# Designing a minibinder against a ribosomal-protein-alanine acetyltransferase

Target, ribosomal-protein-alanine acetyltransferase from Actinomycetota: MPTPASLSTDKTVGVLLAPGCEEVEALAVVDALFRAGIHADLIAVFEDLRVVSSHGVSITCDLLLAQADLASYELLFLPGGMPGTMNLAANEQVCREIDRRAKAGLDLAAICAAPSILASRGHLRGRRATANPGFMEAIAEGGAHALEERVVIDGPFLTSRGAGTAFELGFAIVERFLGEKAAGAVREALVY

Starting binder: MEDKKKLTEEELELAKEIFKKLTGNEEKAKIYFKVAKALGLTKEQFKSFGSKKGREIFEELKKR

Every structure and binding outcome described here was predicted by computation, not measured.

## Candidate 1

The mutations E44->S and K53->M were together predicted to be neutral. Neither binder position, in helices 3 and 4 respectively, held a steady contact with the target before or after. The starting design remained the incumbent.

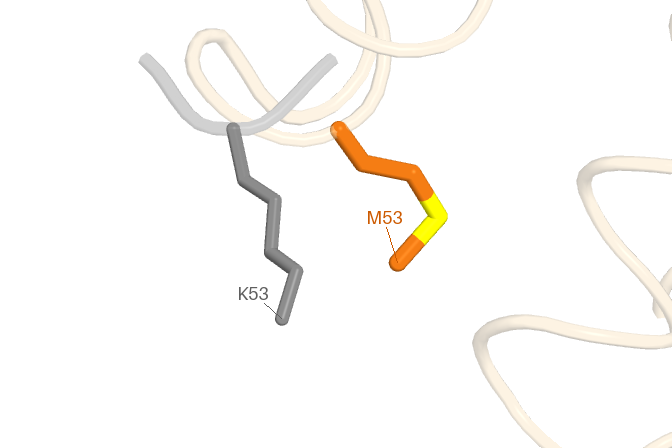
K53->M, with no target residue near enough to draw; close-ups show old side chains in gray, new ones in orange and target residues in blue. The close-ups each come from a single predicted structure, whose polar contacts are dashed; only those that persist from model to model count as bonds in the text.

## Candidate 2

With I31->W and L39->Y, both in helix 2, computed binding went down. I31 had rested against the target's A90, and L39 against its S116 and I117. The variant could not be placed reliably, so its contacts are unknown, but larger aromatic rings may have been hard to accommodate. The pair was dropped.

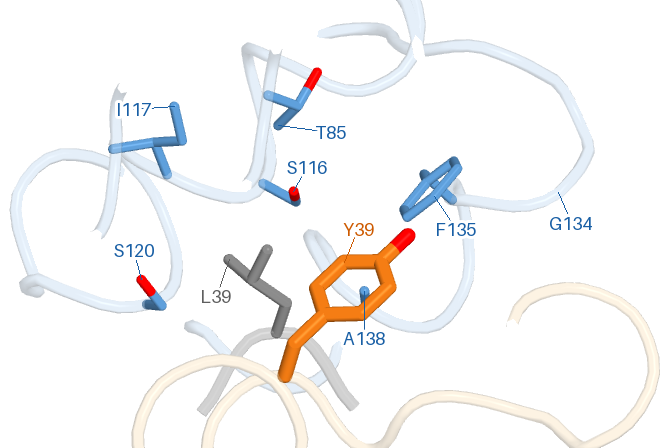
L39->Y, overlaid on the incumbent's pose near target S116, I117 and S120.

## Candidate 3

L41->R with F49->D was predicted to be strongly deleterious. L41, in the loop before helix 3, had packed against target M82, M86 and F135, while F49 in that helix only grazed target P83. No trustworthy binding mode emerged. Charged groups are costly to bury among hydrophobic side chains, which could count against either mutation, and neither was kept.

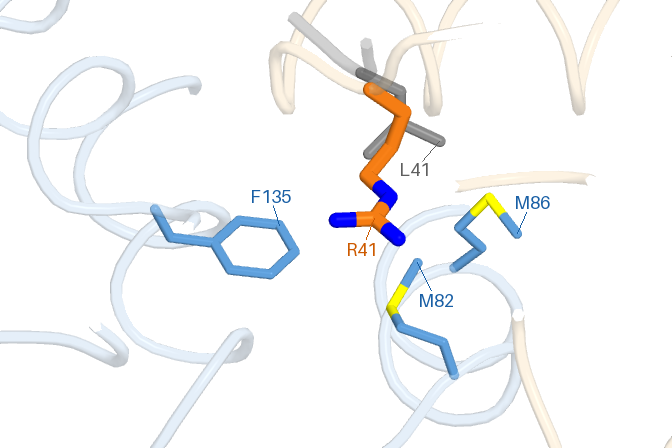
L41->R beside target M82, M86 and F135.

## Candidate 4

The combination of Y32->M and L41->M underperformed in silico and was discarded. Y32, in helix 2, had lain against target M86, N87 and A90 and hydrogen-bonded to N87. Methionine lacks its ring and hydroxyl, and is also more flexible than the leucine it replaced at 41. Either difference might explain why the binder's placement became uncertain.

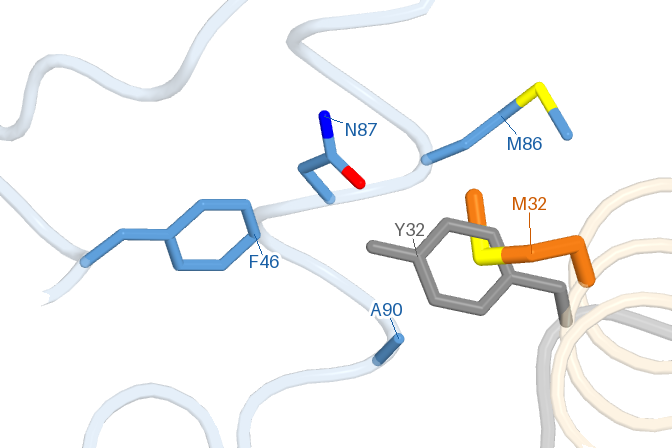
Y32->M with target M86, N87 and A90.

## Candidate 5

F19->Y, A38->L and L39->S were expected to reduce affinity sharply. F19 in helix 1 had packed on target M86, A38 had brushed target S120, and L39 had covered target S116 and I117. The changes added a hydroxyl beside methionine, enlarged a small residue and removed a hydrophobic one. Without a dependable model their effects could not be separated, and the incumbent stood.

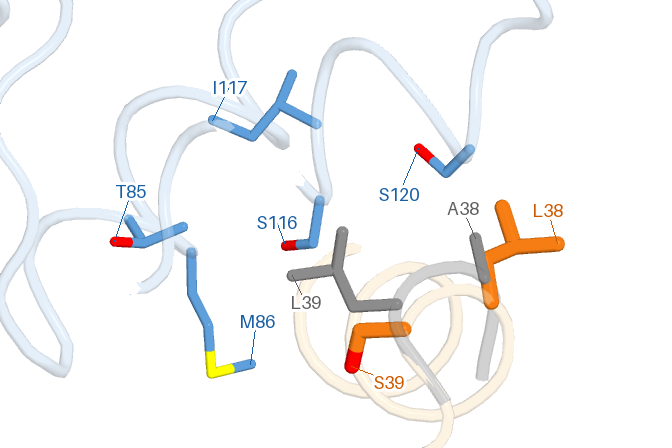
L39->S and A38->L, overlaid on the incumbent's pose near target S116, I117 and S120.

## Candidate 6

G40->N, Q45->S and F49->S were predicted to be beneficial and gave a new incumbent. Loop residue G40 had made no steady contact, whereas N40 packed against target A138 and E141. In helix 3, S45 preserved the glutamine's packing on target F135 and its hydrogen bond to the backbone of target G134, and added a backbone-to-backbone bond with G134. S49 settled against target M82.

The binder also shifted. Its K4, Y32 and E44 gained contacts with target E137, P83 and G134 respectively, while its I31, V35 and L39 lost their packing on target A90, A89 and S116. Smaller side chains may have let helix 3 approach more closely, though no single mutation can take the credit.

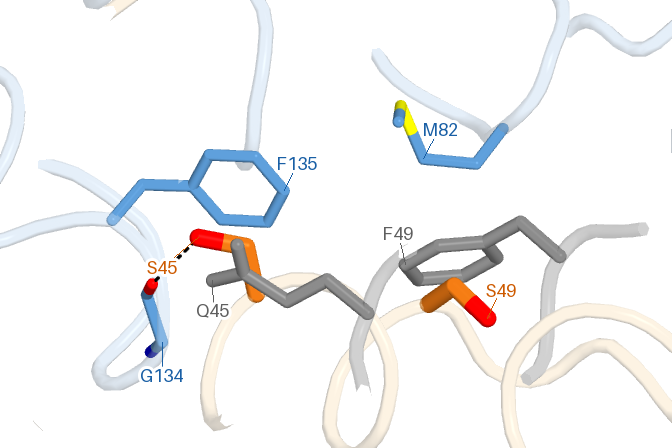
Q45->S and F49->S with target M82, G134 and F135.

## Candidate 7

Computed binding fell steeply with A36->E and S49->A, which were not retained. A36 in helix 2 had lightly touched target M86, and S49 had packed on target M82. The new arrangement was unresolved. A carboxylate beside methionine is a plausible liability, but losing the serine hydroxyl may also have mattered.

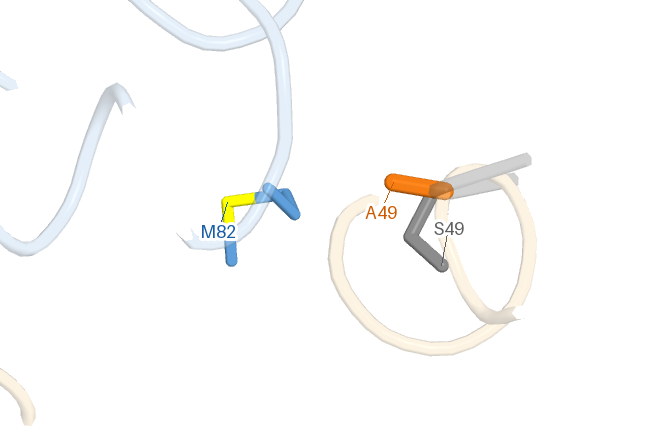
S49->A, overlaid on the incumbent's pose beside target M82.

## Candidate 8

K6->L with Y32->I was computed to be highly unfavorable. K6, in the N-terminal loop, had formed a salt bridge with target E141. Y32 had spanned target P83, M86 and N87, with a hydrogen bond to N87. The aliphatic replacements could supply neither polar interaction, perhaps explaining why no convincing complex was found. The incumbent was unchanged.

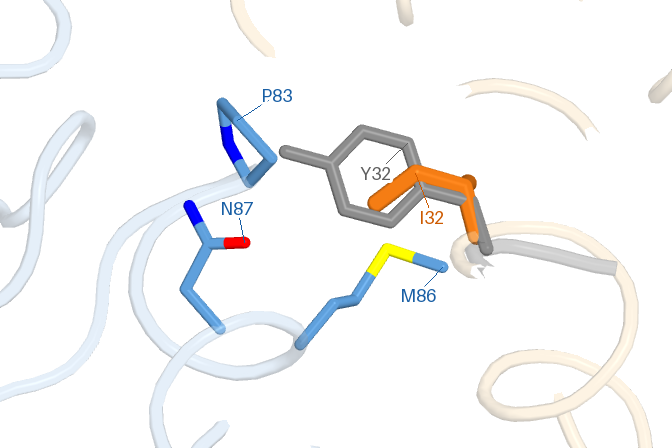
Y32->I with target P83, M86 and N87.

## Candidate 9

On its own, I31->K was expected to enhance affinity, and it was adopted. In the shifted pose, this helix 2 isoleucine had only skimmed target A90, whereas lysine packed against it. Lysine's longer chain probably reached across the gap while leaving its charge in solvent.

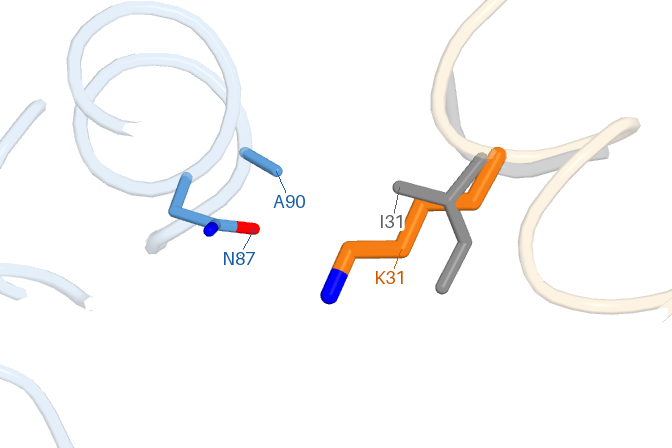
I31->K near target N87 and A90.

## Candidate 10

K34->E with K53->M outperformed the incumbent in silico and replaced it. Position 34 in helix 2 had no steady target contact in either form. M53 in helix 4, unlike the lysine, packed on target P83. Binder F19 and V35 regained contact with target M86 and A89 respectively, and binder F46 met target M82.

The same methionine had found no partner in candidate 1, so the intervening shift may have brought P83 within reach. An indirect contribution from E34 remains possible.

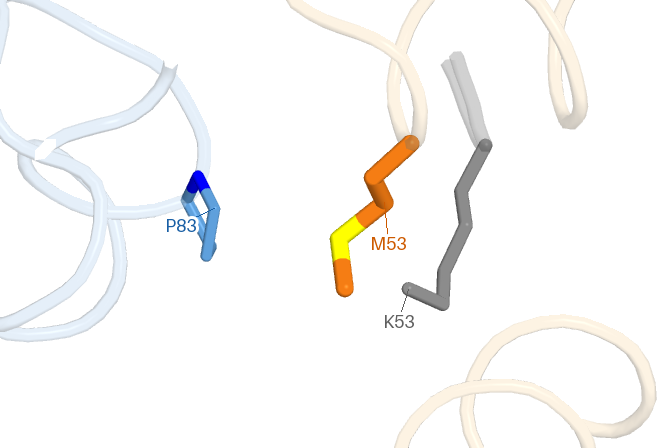
K53->M beside target P83.

## Candidate 11

Computed binding went up with K28->L and I57->V, and both were carried forward. L28 in helix 2 just reached target N87, where lysine had made no steady contact. Position 57 in helix 4 had no lasting partner on the target either way. The contacts do little to explain this gain.

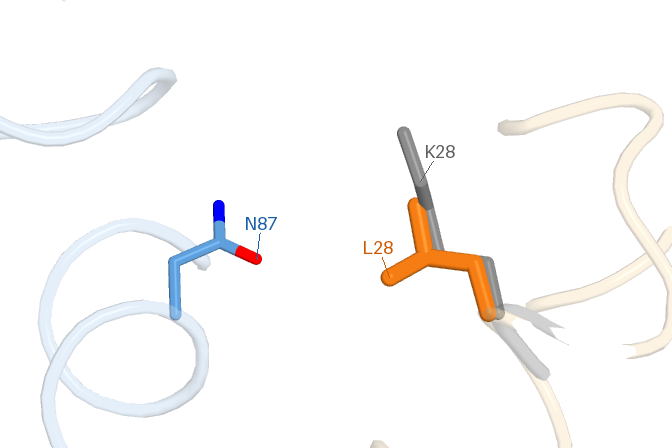
K28->L near target N87.

## Candidate 12

V35->M and G50->H were predicted to be roughly neutral, so the incumbent stayed. M35 covered the same target residues as valine: M86, A89 and A90. Loop residue G50 had grazed target H55, and H50 formed a backbone hydrogen bond to it. Binder K6 also gained packing on target E141. Additional contacts did not amount to a better prediction.

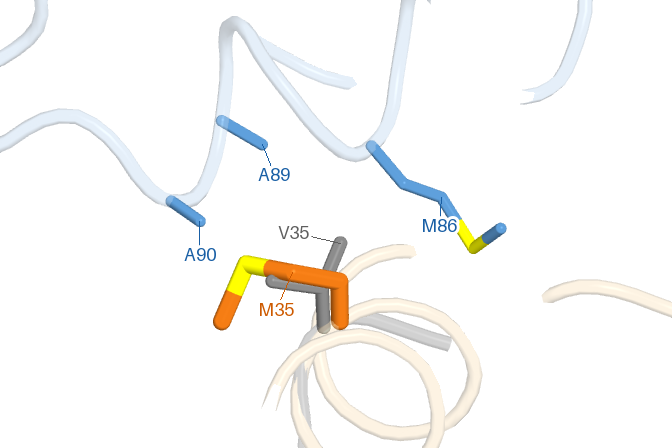
V35->M with target M86, A89 and A90.

## Candidate 13

Y32->M with S49->T was computed to be unfavorable and was set aside. M32 still packed on target P83 and M86 but lost both packing and hydrogen bonding with N87. T49 touched target F135 as well as M82. Binder S48 gained a hydrogen bond to target N132, and binder M53 reached target M82.

However, binder E44 lost its packing on target G134, and S45 lost its backbone-to-backbone bond there. The losses at N87 and G134 apparently outweighed the gains.

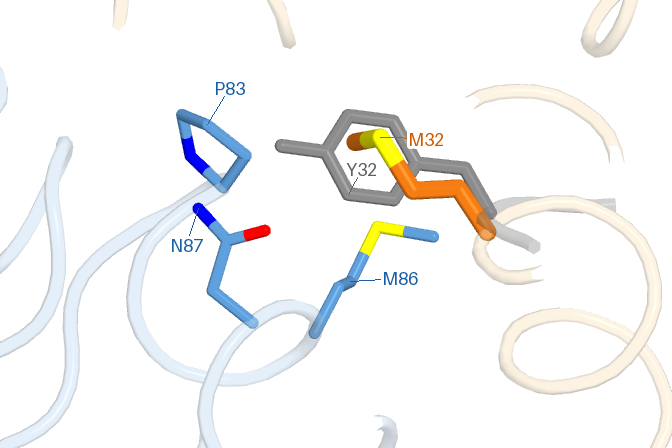
Y32->M with target P83, M86 and N87.

## Candidate 14

S51->N and M53->A were expected to reduce affinity greatly and were rejected. N51, in the loop before helix 4, kept the serine's hydrogen bond to the backbone of target M82 and added packing on target S54. A53 no longer reached target P83, and binder F46 lost contact with M82. Reduced hydrophobic packing is a likely cause, although the larger asparagine may have contributed.

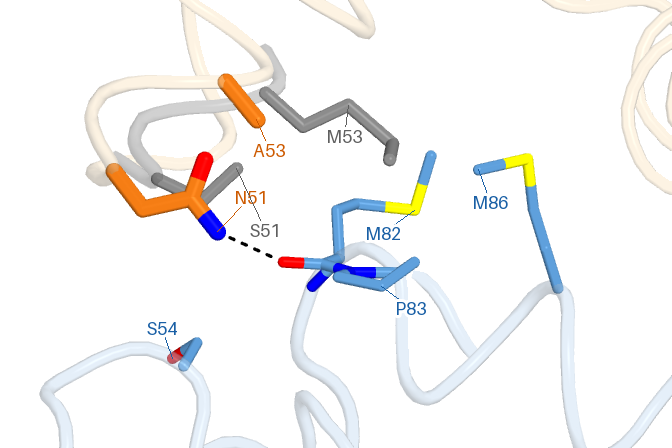
S51->N and M53->A with target S54, M82, P83 and M86.

## Candidate 15

K4->R left computed binding essentially unchanged and was not adopted. In the N-terminal loop, arginine kept lysine's packing on target E137 and added a salt bridge to it. Such pairs can yield little when water already solvates both charges well.

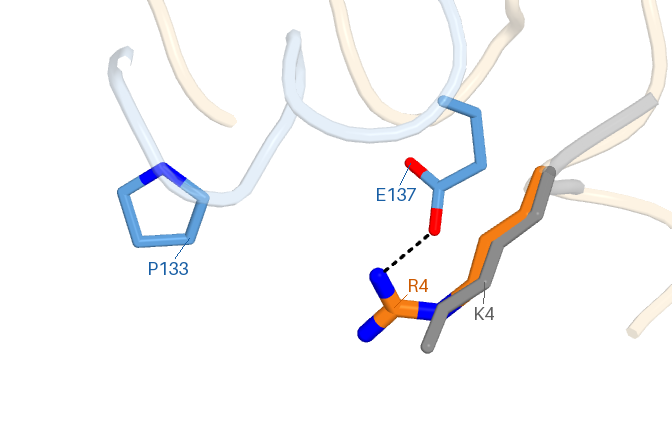
K4->R near target P133 and E137.

## Candidate 16

S45->E alone was predicted to be severely deleterious and was discarded. Serine had sat against target F135 and hydrogen-bonded to the backbone of target G134. With glutamate, the binder had no reliable placement. Because the similarly sized glutamine had been accommodated in the starting pose, charge may matter as well as bulk: a carboxylate cannot donate a hydrogen bond to a backbone carbonyl, and target E137 lies nearby.

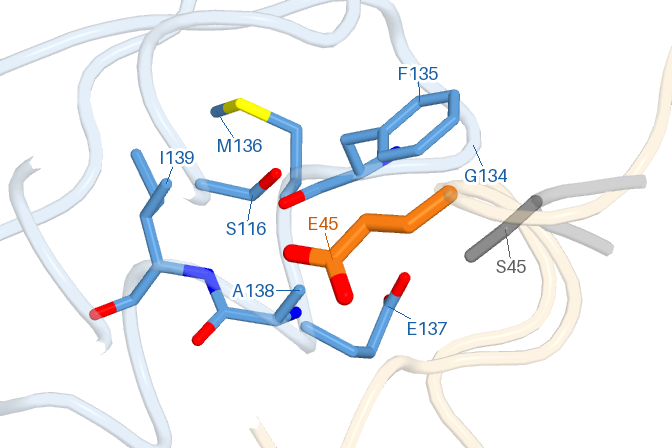
S45->E, overlaid on the incumbent's pose near target G134, F135 and E137.

## The best design

Candidate 11 was the best overall, with far better predicted binding than the start and a confidently modelled interface. It carried K28->L, I31->K, K34->E, G40->N, Q45->S, F49->S, K53->M and I57->V.

Final sequence: MEDKKKLTEEELELAKEIFKKLTGNEELAKKYFEVAKALNLTKESFKSSGSKMGREVFEELKKR

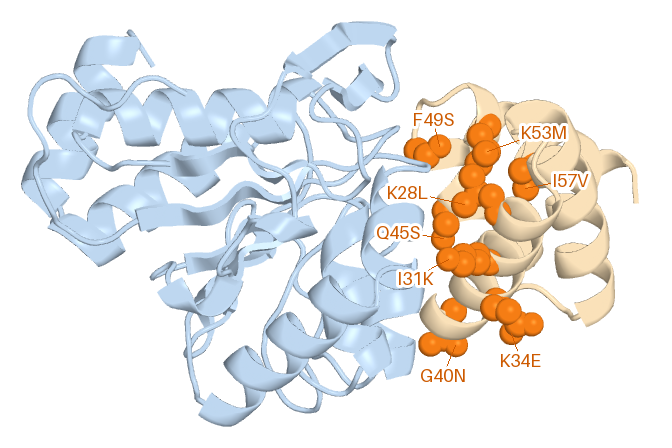
The final complex, with the target in pale blue, the binder in pale orange and side chains that differ from the start as orange spheres.

## What this target wants

The predictions favor hydrophobic cover over the target's M82, P83, M86 and F135 and the adjoining helices. Binder F19, Y32 and V35 met M86, L39 met A89, S116 and I117, L41 met F135, F46 met M82, and M53 met P83. Tyrosine at 32 also hydrogen-bonded to target N87. Every candidate replacing it fared worse, though each carried another mutation.

Near the target's loops, the predictions favor small, neutral, polar side chains: binder S45 against G134 and F135, and S49 and S51 against M82. Around the edge, they favor lysine over isoleucine at binder position 31, although its packing on target A90 was not a steady feature of the final model. Binder K4, K6 and N40 lay along target E137, A138 and E141, with K6 forming a salt bridge to E141.

The clearest thing to avoid is glutamate at binder position 45. More tentatively, since the mutations came in groups, the predictions disfavor charges at 36, 41 or 49, tyrosine or serine at 39, and alanine at 53.